# Shaping a minibinder for a UpxY antiterminator

A tyrosine on one of the target's strands sits beside phenylalanines and small aliphatic residues, with a helix nearby carrying both charged and nonpolar side chains. The protein is a bacterial transcription antiterminator of the UpxY family, and the binder is a helical miniprotein of 63 residues.

Target sequence: MFEDLKKQNVSRLMEQGNKIEQKRYWYALYTRPRFEKKVDLQLKELDIQTFLPIRTVTKYWSDRKKKIDEPLFPSYLFVYANSKEQYLTFQTYGSVRLVSFNGTPTRIPDEQIHAVRRVLESGYTPIVNHYFVKGDEVEIVSGPLVGIKGLVIEHRGSNHFSVFISGIRQAVAVNIEAHNIKLIAR

Starting binder: MFKEFLEFIMKMKDPGLAVITALAYIGEIENREEMYKLIEEMAKKYPDNEALQLLYEIVKEVQ

Every structure and binding outcome here comes from prediction, with nothing measured. Each candidate mutates the template, meaning the best binder so far, and is compared with it.

## Candidate 1

L17Y replaces a leucine resting against the target's Y76 and V99. D48N alters an aspartate that hydrogen-bonds to the target's H160, near the like-charged E177. Predicted engagement wanes, and the binder has no reliable placement. Any relief of charge repulsion is evidently not enough, though either mutation could be responsible.

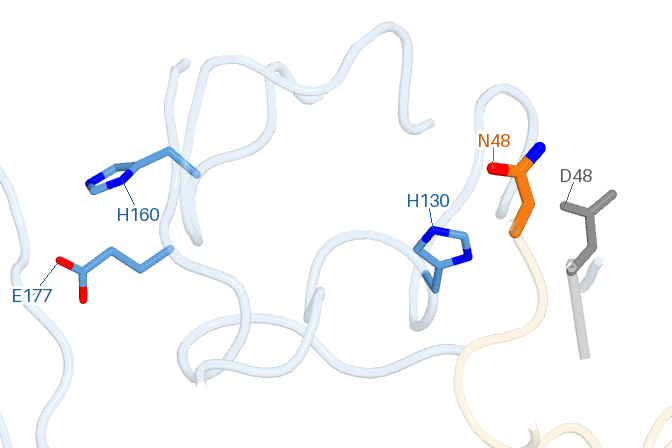
Binder mutation D48N near the target's H130, H160 and E177, with the old side chain gray, the new one orange and target residues blue. In every panel, a dashed line is a polar contact in that particular model; the description keeps to bonds found in a majority of the models.

## Candidate 2

V19F and L54F enlarge residues that meet the target's F73, with L54 also reaching L72 and Y124. I26L and Y36L change residues grazing the target's Q112. In this model the binder appears far worse at binding, and its position becomes uncertain. Adding phenyl rings around F73 may overcrowd that patch.

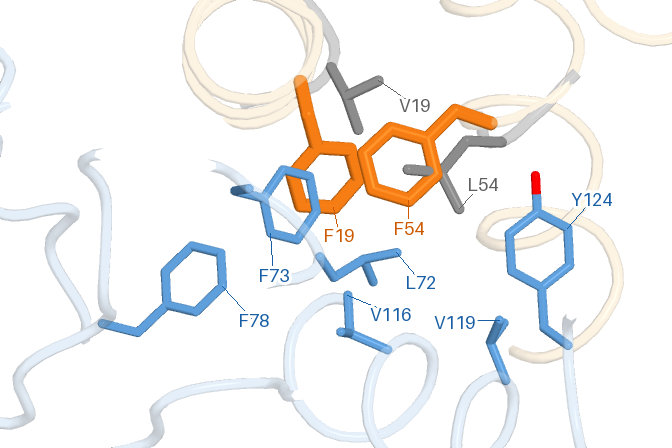
L54F and V19F, overlaid on the template's pose, around the target's L72, F73 and Y124.

## Candidate 3

E50N changes a residue brushing the target's S158, and I58D replaces an isoleucine lying against the target's V116 and V119. The predicted consequence is a large loss, with no dependable pose. I suspect the aspartate, since burying a carboxylate against valines costs hydration and offers no compensating partner.

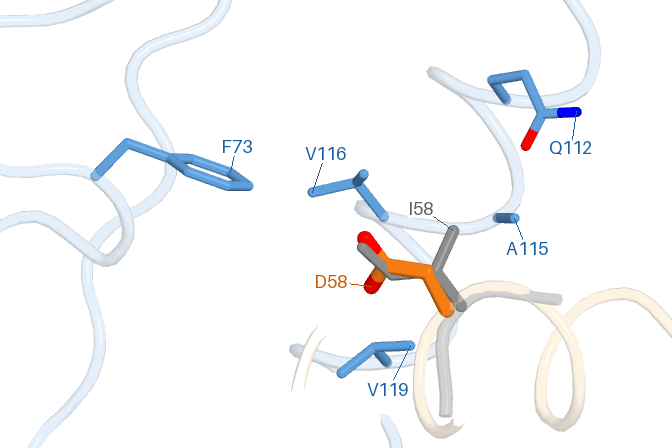
I58D, overlaid on the template's pose, facing the target's A115, V116 and V119.

## Candidate 4

G16I adds a side chain where the binder just reaches the target's F73. I26Y and Y36K alter marginal contacts with the target's Q112, and E50Q one with S158. The prediction is a setback, and the complex is poorly defined. A branched residue may be too bulky at binder position 16, but the other mutations confound that reading.

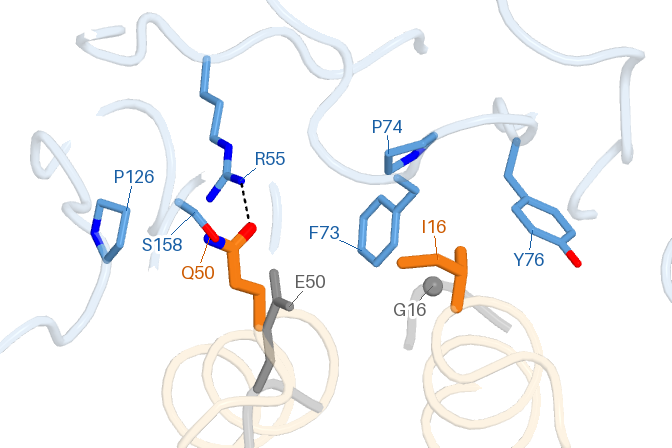
G16I and E50Q with the target's F73, P74, Y76 and S158.

## Candidate 5

L17F changes the contact with the target's Y76 and V99, while I20V shortens a residue nestled among A28, F73, Y76 and F78. E50R and E57K reverse charges beside the target's S158 and Y124, respectively. Predicted binding holds about steady, so the template stays.

Binder F17 keeps only Y76, V20 keeps F73 and Y76, and D14 loses its hydrogen bond to Y76. In exchange, binder K57 adds the target's V119, A24 and Y25 meet F101, and L23 forms a backbone hydrogen bond with Q112. These gains and losses plausibly cancel.

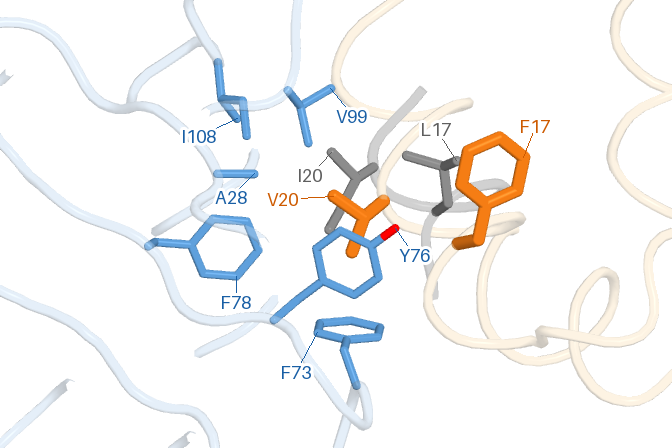
I20V and L17F among the target's A28, F73, Y76, F78 and V99.

## Candidate 6

D14I removes a hydrogen-bonding partner of the target's Y76. G16I and V19H change neighbors of the target's F73, and I20L reshapes the residue between those rings. Modelled engagement falls sharply, leaving no trustworthy arrangement. So many changes against one aromatic cluster probably spoil the fit, though I cannot single one out.

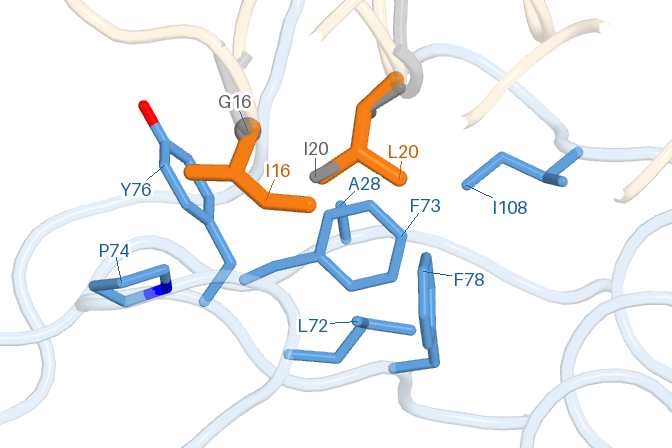
I20L and G16I, overlaid on the template's pose, beside the target's F73, Y76 and F78.

## Candidate 7

G16A adds a methyl group at the edge of the target's F73, and T21L replaces a threonine touching the target's F101. The binder now appears better at binding in the model, and both mutations enter the template.

Binder A16 lies against both F73 and Y76, whereas L21 only skims the target's V99. Alanine may fill a space too small for isoleucine, and it favors a helix more than glycine does. Leucine is also a good helix former and may share the credit.

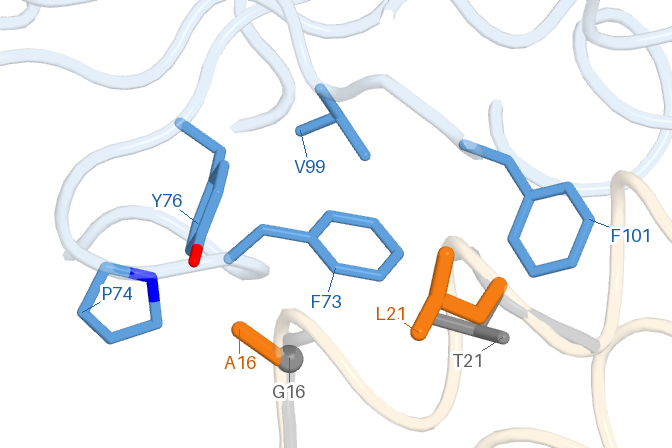
G16A and T21L with the target's F73, Y76, V99 and F101.

## Candidate 8

E61A removes a glutamate that touches the target's A115, R118 and V119 and forms a salt bridge with R118. V62A trims a valine against the target's E111. The computed result is a gain, and both are kept.

Binder A61 retains A115 and the backbone hydrogen bond to R118, while A62 makes only light contacts. Binder I26 gains the target's Q112, and I58 loses V119. The salt bridge is apparently expendable here, perhaps because small residues let the helices settle together more comfortably.

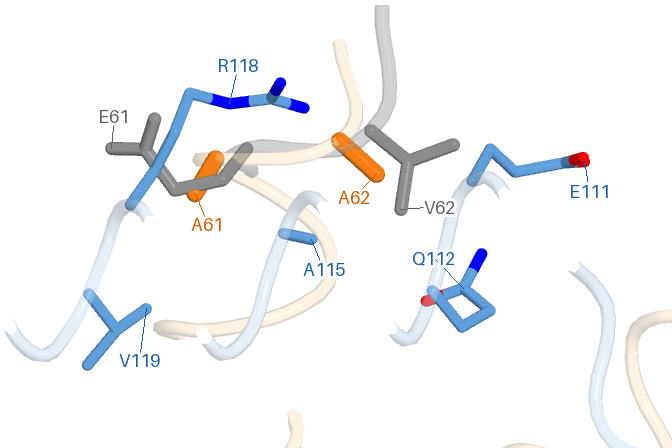
E61A and V62A near the target's E111, A115 and R118, with the old binder overlaid on the new pose.

## Candidate 9

L21V and E50Y change slight contacts with the target's V99 and V128, respectively. L23F enlarges the residue against the target's Q112, and L54E puts a charge beside L72, F73 and Y124. The prediction is a major setback, without a settled binding mode. Glutamate in that nonpolar patch is an obvious suspect, although the phenylalanine could also crowd the target's helix.

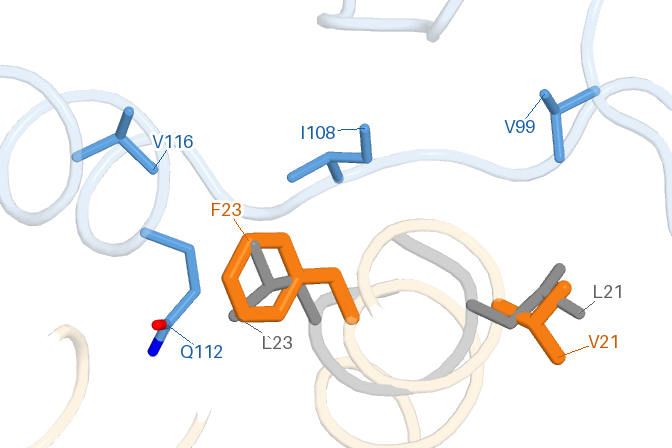
L23F and L21V, overlaid on the template's pose, near the target's V99, I108 and Q112.

## Candidate 10

D14Q and L17K alter residues touching the target's Y76. L23A shortens the contact with the target's Q112, and L54K replaces the leucine against L72, F73 and Y124. Predicted binding declines steeply, and no convincing pose emerges. Stripping out these leucines probably removes too much hydrophobic surface.

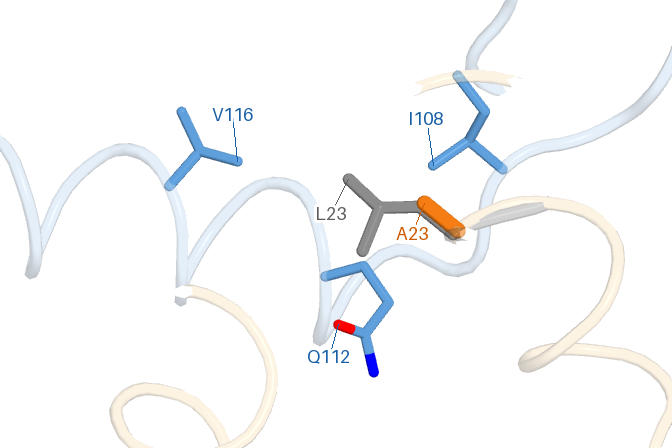
L23A, overlaid on the template's pose, with the target's I108, Q112 and V116.

## Candidate 11

L17E puts an acid beside the target's Y76 and V99, and A22G changes a residue with no steady target contact. E57A trims a neighbor of the target's Y124, and V59T alters a glancing contact with Q112. Predicted engagement intensifies, and all four join the template.

Binder E17 still lies against Y76 and adds a salt bridge to the target's R97, while A57 keeps Y124. Binder L21 settles onto V99 and Y36 hydrogen-bonds to Q112, although A24 loses T106 and I26 loosens from Q112. The new charge pair is an attractive explanation, but it is not tested alone.

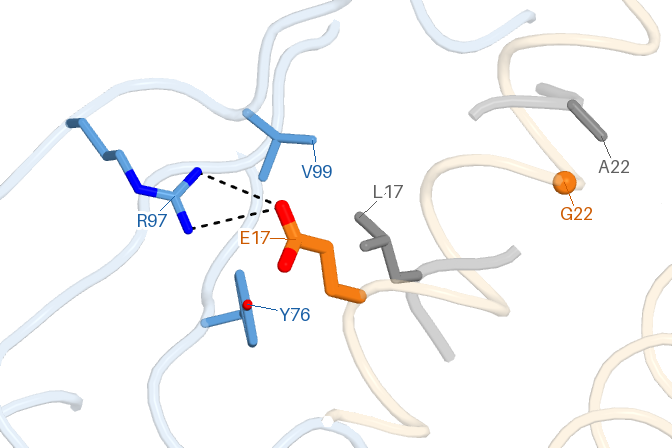
L17E and A22G with the target's Y76, R97 and V99.

## Candidate 12

E17I replaces the partner of the target's R97, and I26L changes a faint contact with Q112. A43F enlarges a residue off the interface, and A61L one against the target's A115. In the model, the binder comes out much worse at binding.

New contacts do form: binder L26 meets the target's Q112, F43 meets I127, and L61 meets R118 and V119. But the R97 salt bridge is gone, binder D14 no longer rests against Y76, and L21 leaves V99. Extra bulk elsewhere seems a poor trade for these interactions.

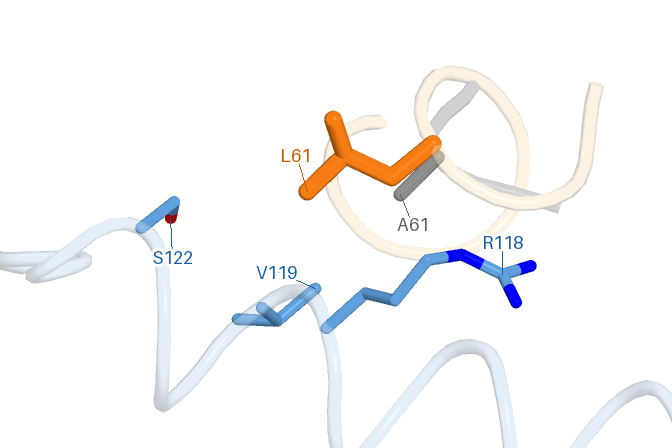
A61L by the target's R118, V119 and S122, with the old binder overlaid on the new pose.

## Candidate 13

M1S, E28Q, M35F and K45E all change binder residues that lack steady contact with the target. The predicted effect on complex formation is a gain, and all four are carried forward.

Only binder Q28 makes a lasting contact, a hydrogen bond to the target's T106, and binder A24 returns to that threonine. The amide may help secure this edge, while the other mutations could act through the binder's fold.

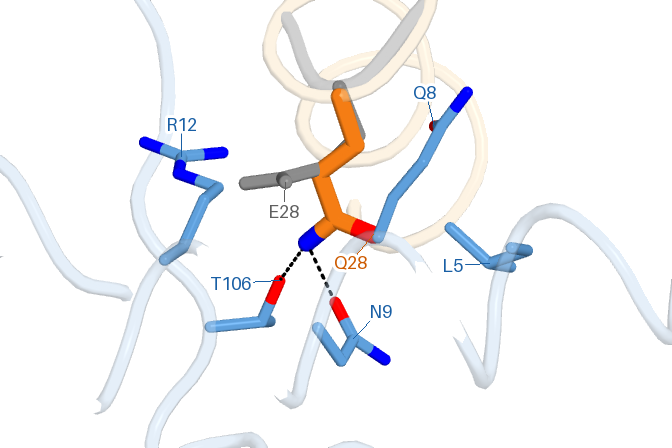
E28Q near the target's N9, R12 and T106, with the old binder overlaid on the new pose.

## Candidate 14

E17K and R32S remove salt-bridge partners of the target's R97 and E111, respectively. L23V shortens the residue against the target's Q112, and I58L reshapes the one against A115 and V116. This is a setback in the prediction.

The pose shifts, both bridges disappear, and binder L21 loses the target's V99. Binder K17 keeps Y76, V23 keeps Q112, and L58 adds V119. Lysine near the target's R97 plausibly turns attraction into repulsion.

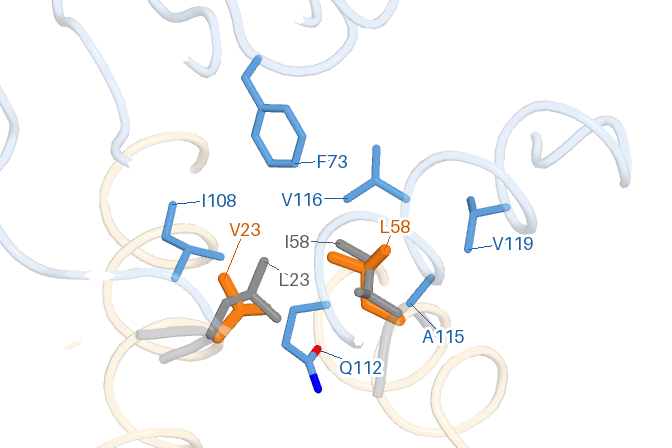
I58L and L23V with the target's Q112, A115, V116 and V119.

## Candidate 15

S1T changes the binder's first residue, which is off the interface, and R32Q neutralizes the partner of the target's E111. Predicted binding stays about level, and the template is retained. Neither new residue contacts the target steadily, so this salt bridge seems to contribute little, and its loss is unlikely to explain the previous candidate.

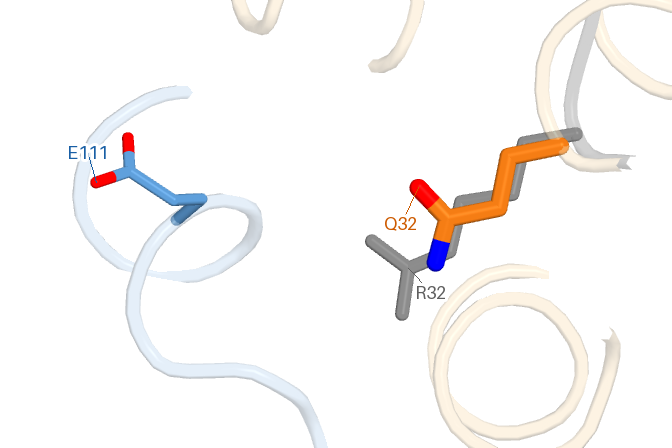
R32Q and the target's E111.

## Candidate 16

I20R replaces the isoleucine enclosed by the target's A28, F73, Y76, F78 and V99. L54I reshapes the contact with the target's L72, F73 and Y124, T59S trims a residue skimming Q112, and E4D lies off the interface. Modelled engagement drops heavily, with no credible placement. Forcing a long, charged arginine into the hydrophobic pocket is the likeliest cause.

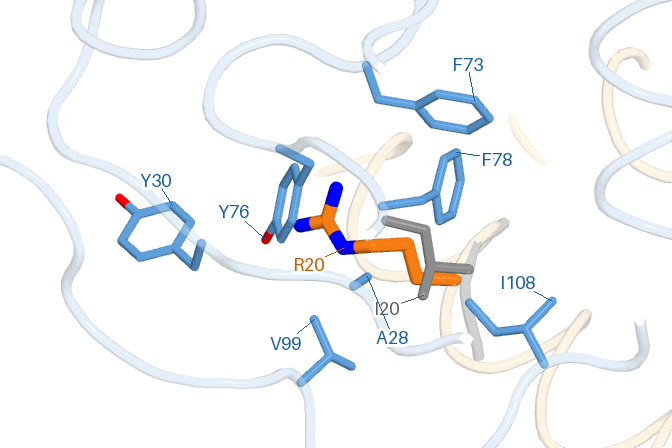
I20R, overlaid on the template's pose, among the target's A28, F73, Y76, F78 and V99.

## Candidate 17

V19E puts an acid against the target's F73, and T59S shortens a marginal neighbor of Q112. F2L and D48E change residues without steady target contacts in this template. The model leaves the binder far worse at binding.

Binder E19 still touches F73, and S59 slips away from Q112, so the contacts alone hardly explain the drop. A carboxylate against a phenyl ring may be costly, or F2L may weaken the binder's core.

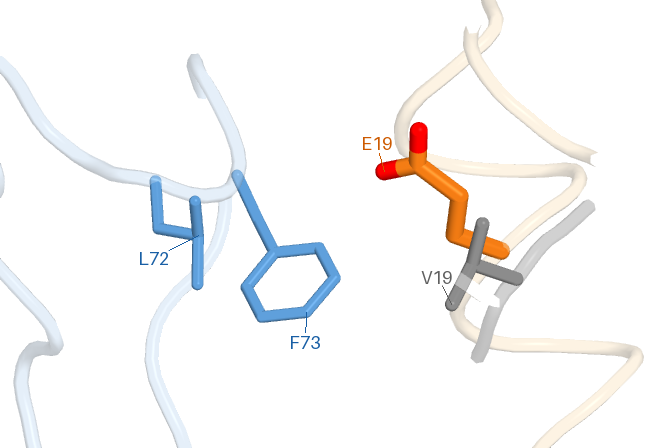
V19E beside the target's L72 and F73.

## What this target wants

The best design is candidate 13, which accumulates the mutations of candidates 7, 8, 11 and 13. Its predicted binding is far better than the starting binder's, and its interface is modelled with confidence.

Final binder: SFKEFLEFIMKMKDPAEAVILGLAYIGQIENREEFYKLIEEMAKEYPDNEALQLLYAITKAAQ

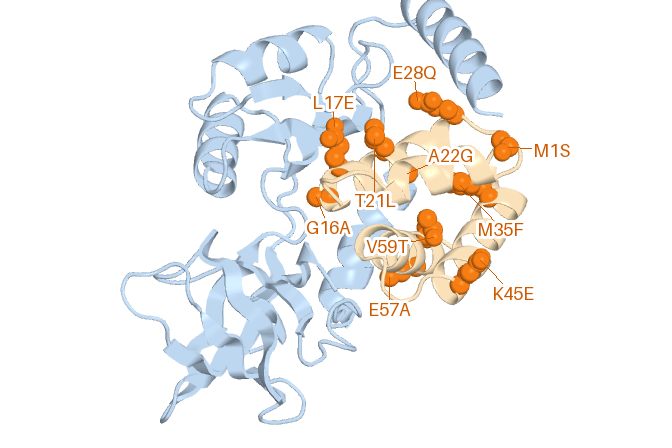
The final complex, with the target pale blue, the binder pale orange and side chains that differ from the start as orange spheres.

The predictions favor a close, nonpolar fit around the target's F73 and Y76. Binder I20 fills the central pocket, flanked by a small A16, V19 and L21. Binder L54 covers the target's L72, F73 and Y124, and every candidate replacing it fares far worse, though always alongside other mutations. Along the target's helix, the predictions favor aliphatic residues at binder positions 23 and 58, with alanines at 61 and 62.

Polar groups are favored at the rim, where they have partners: binder D14 with the target's Y76, E17 with R97, Q28 with T106, and Y36 with Q112. Salt bridges to the target's E111 and R118 appear dispensable.

The predictions argue against charge at binder positions 19, 20, 54 and 58, lysine at 17, and extra bulk at 16 or around the target's F73. Because the mutations come in groups, these preferences remain inferences about individual side chains.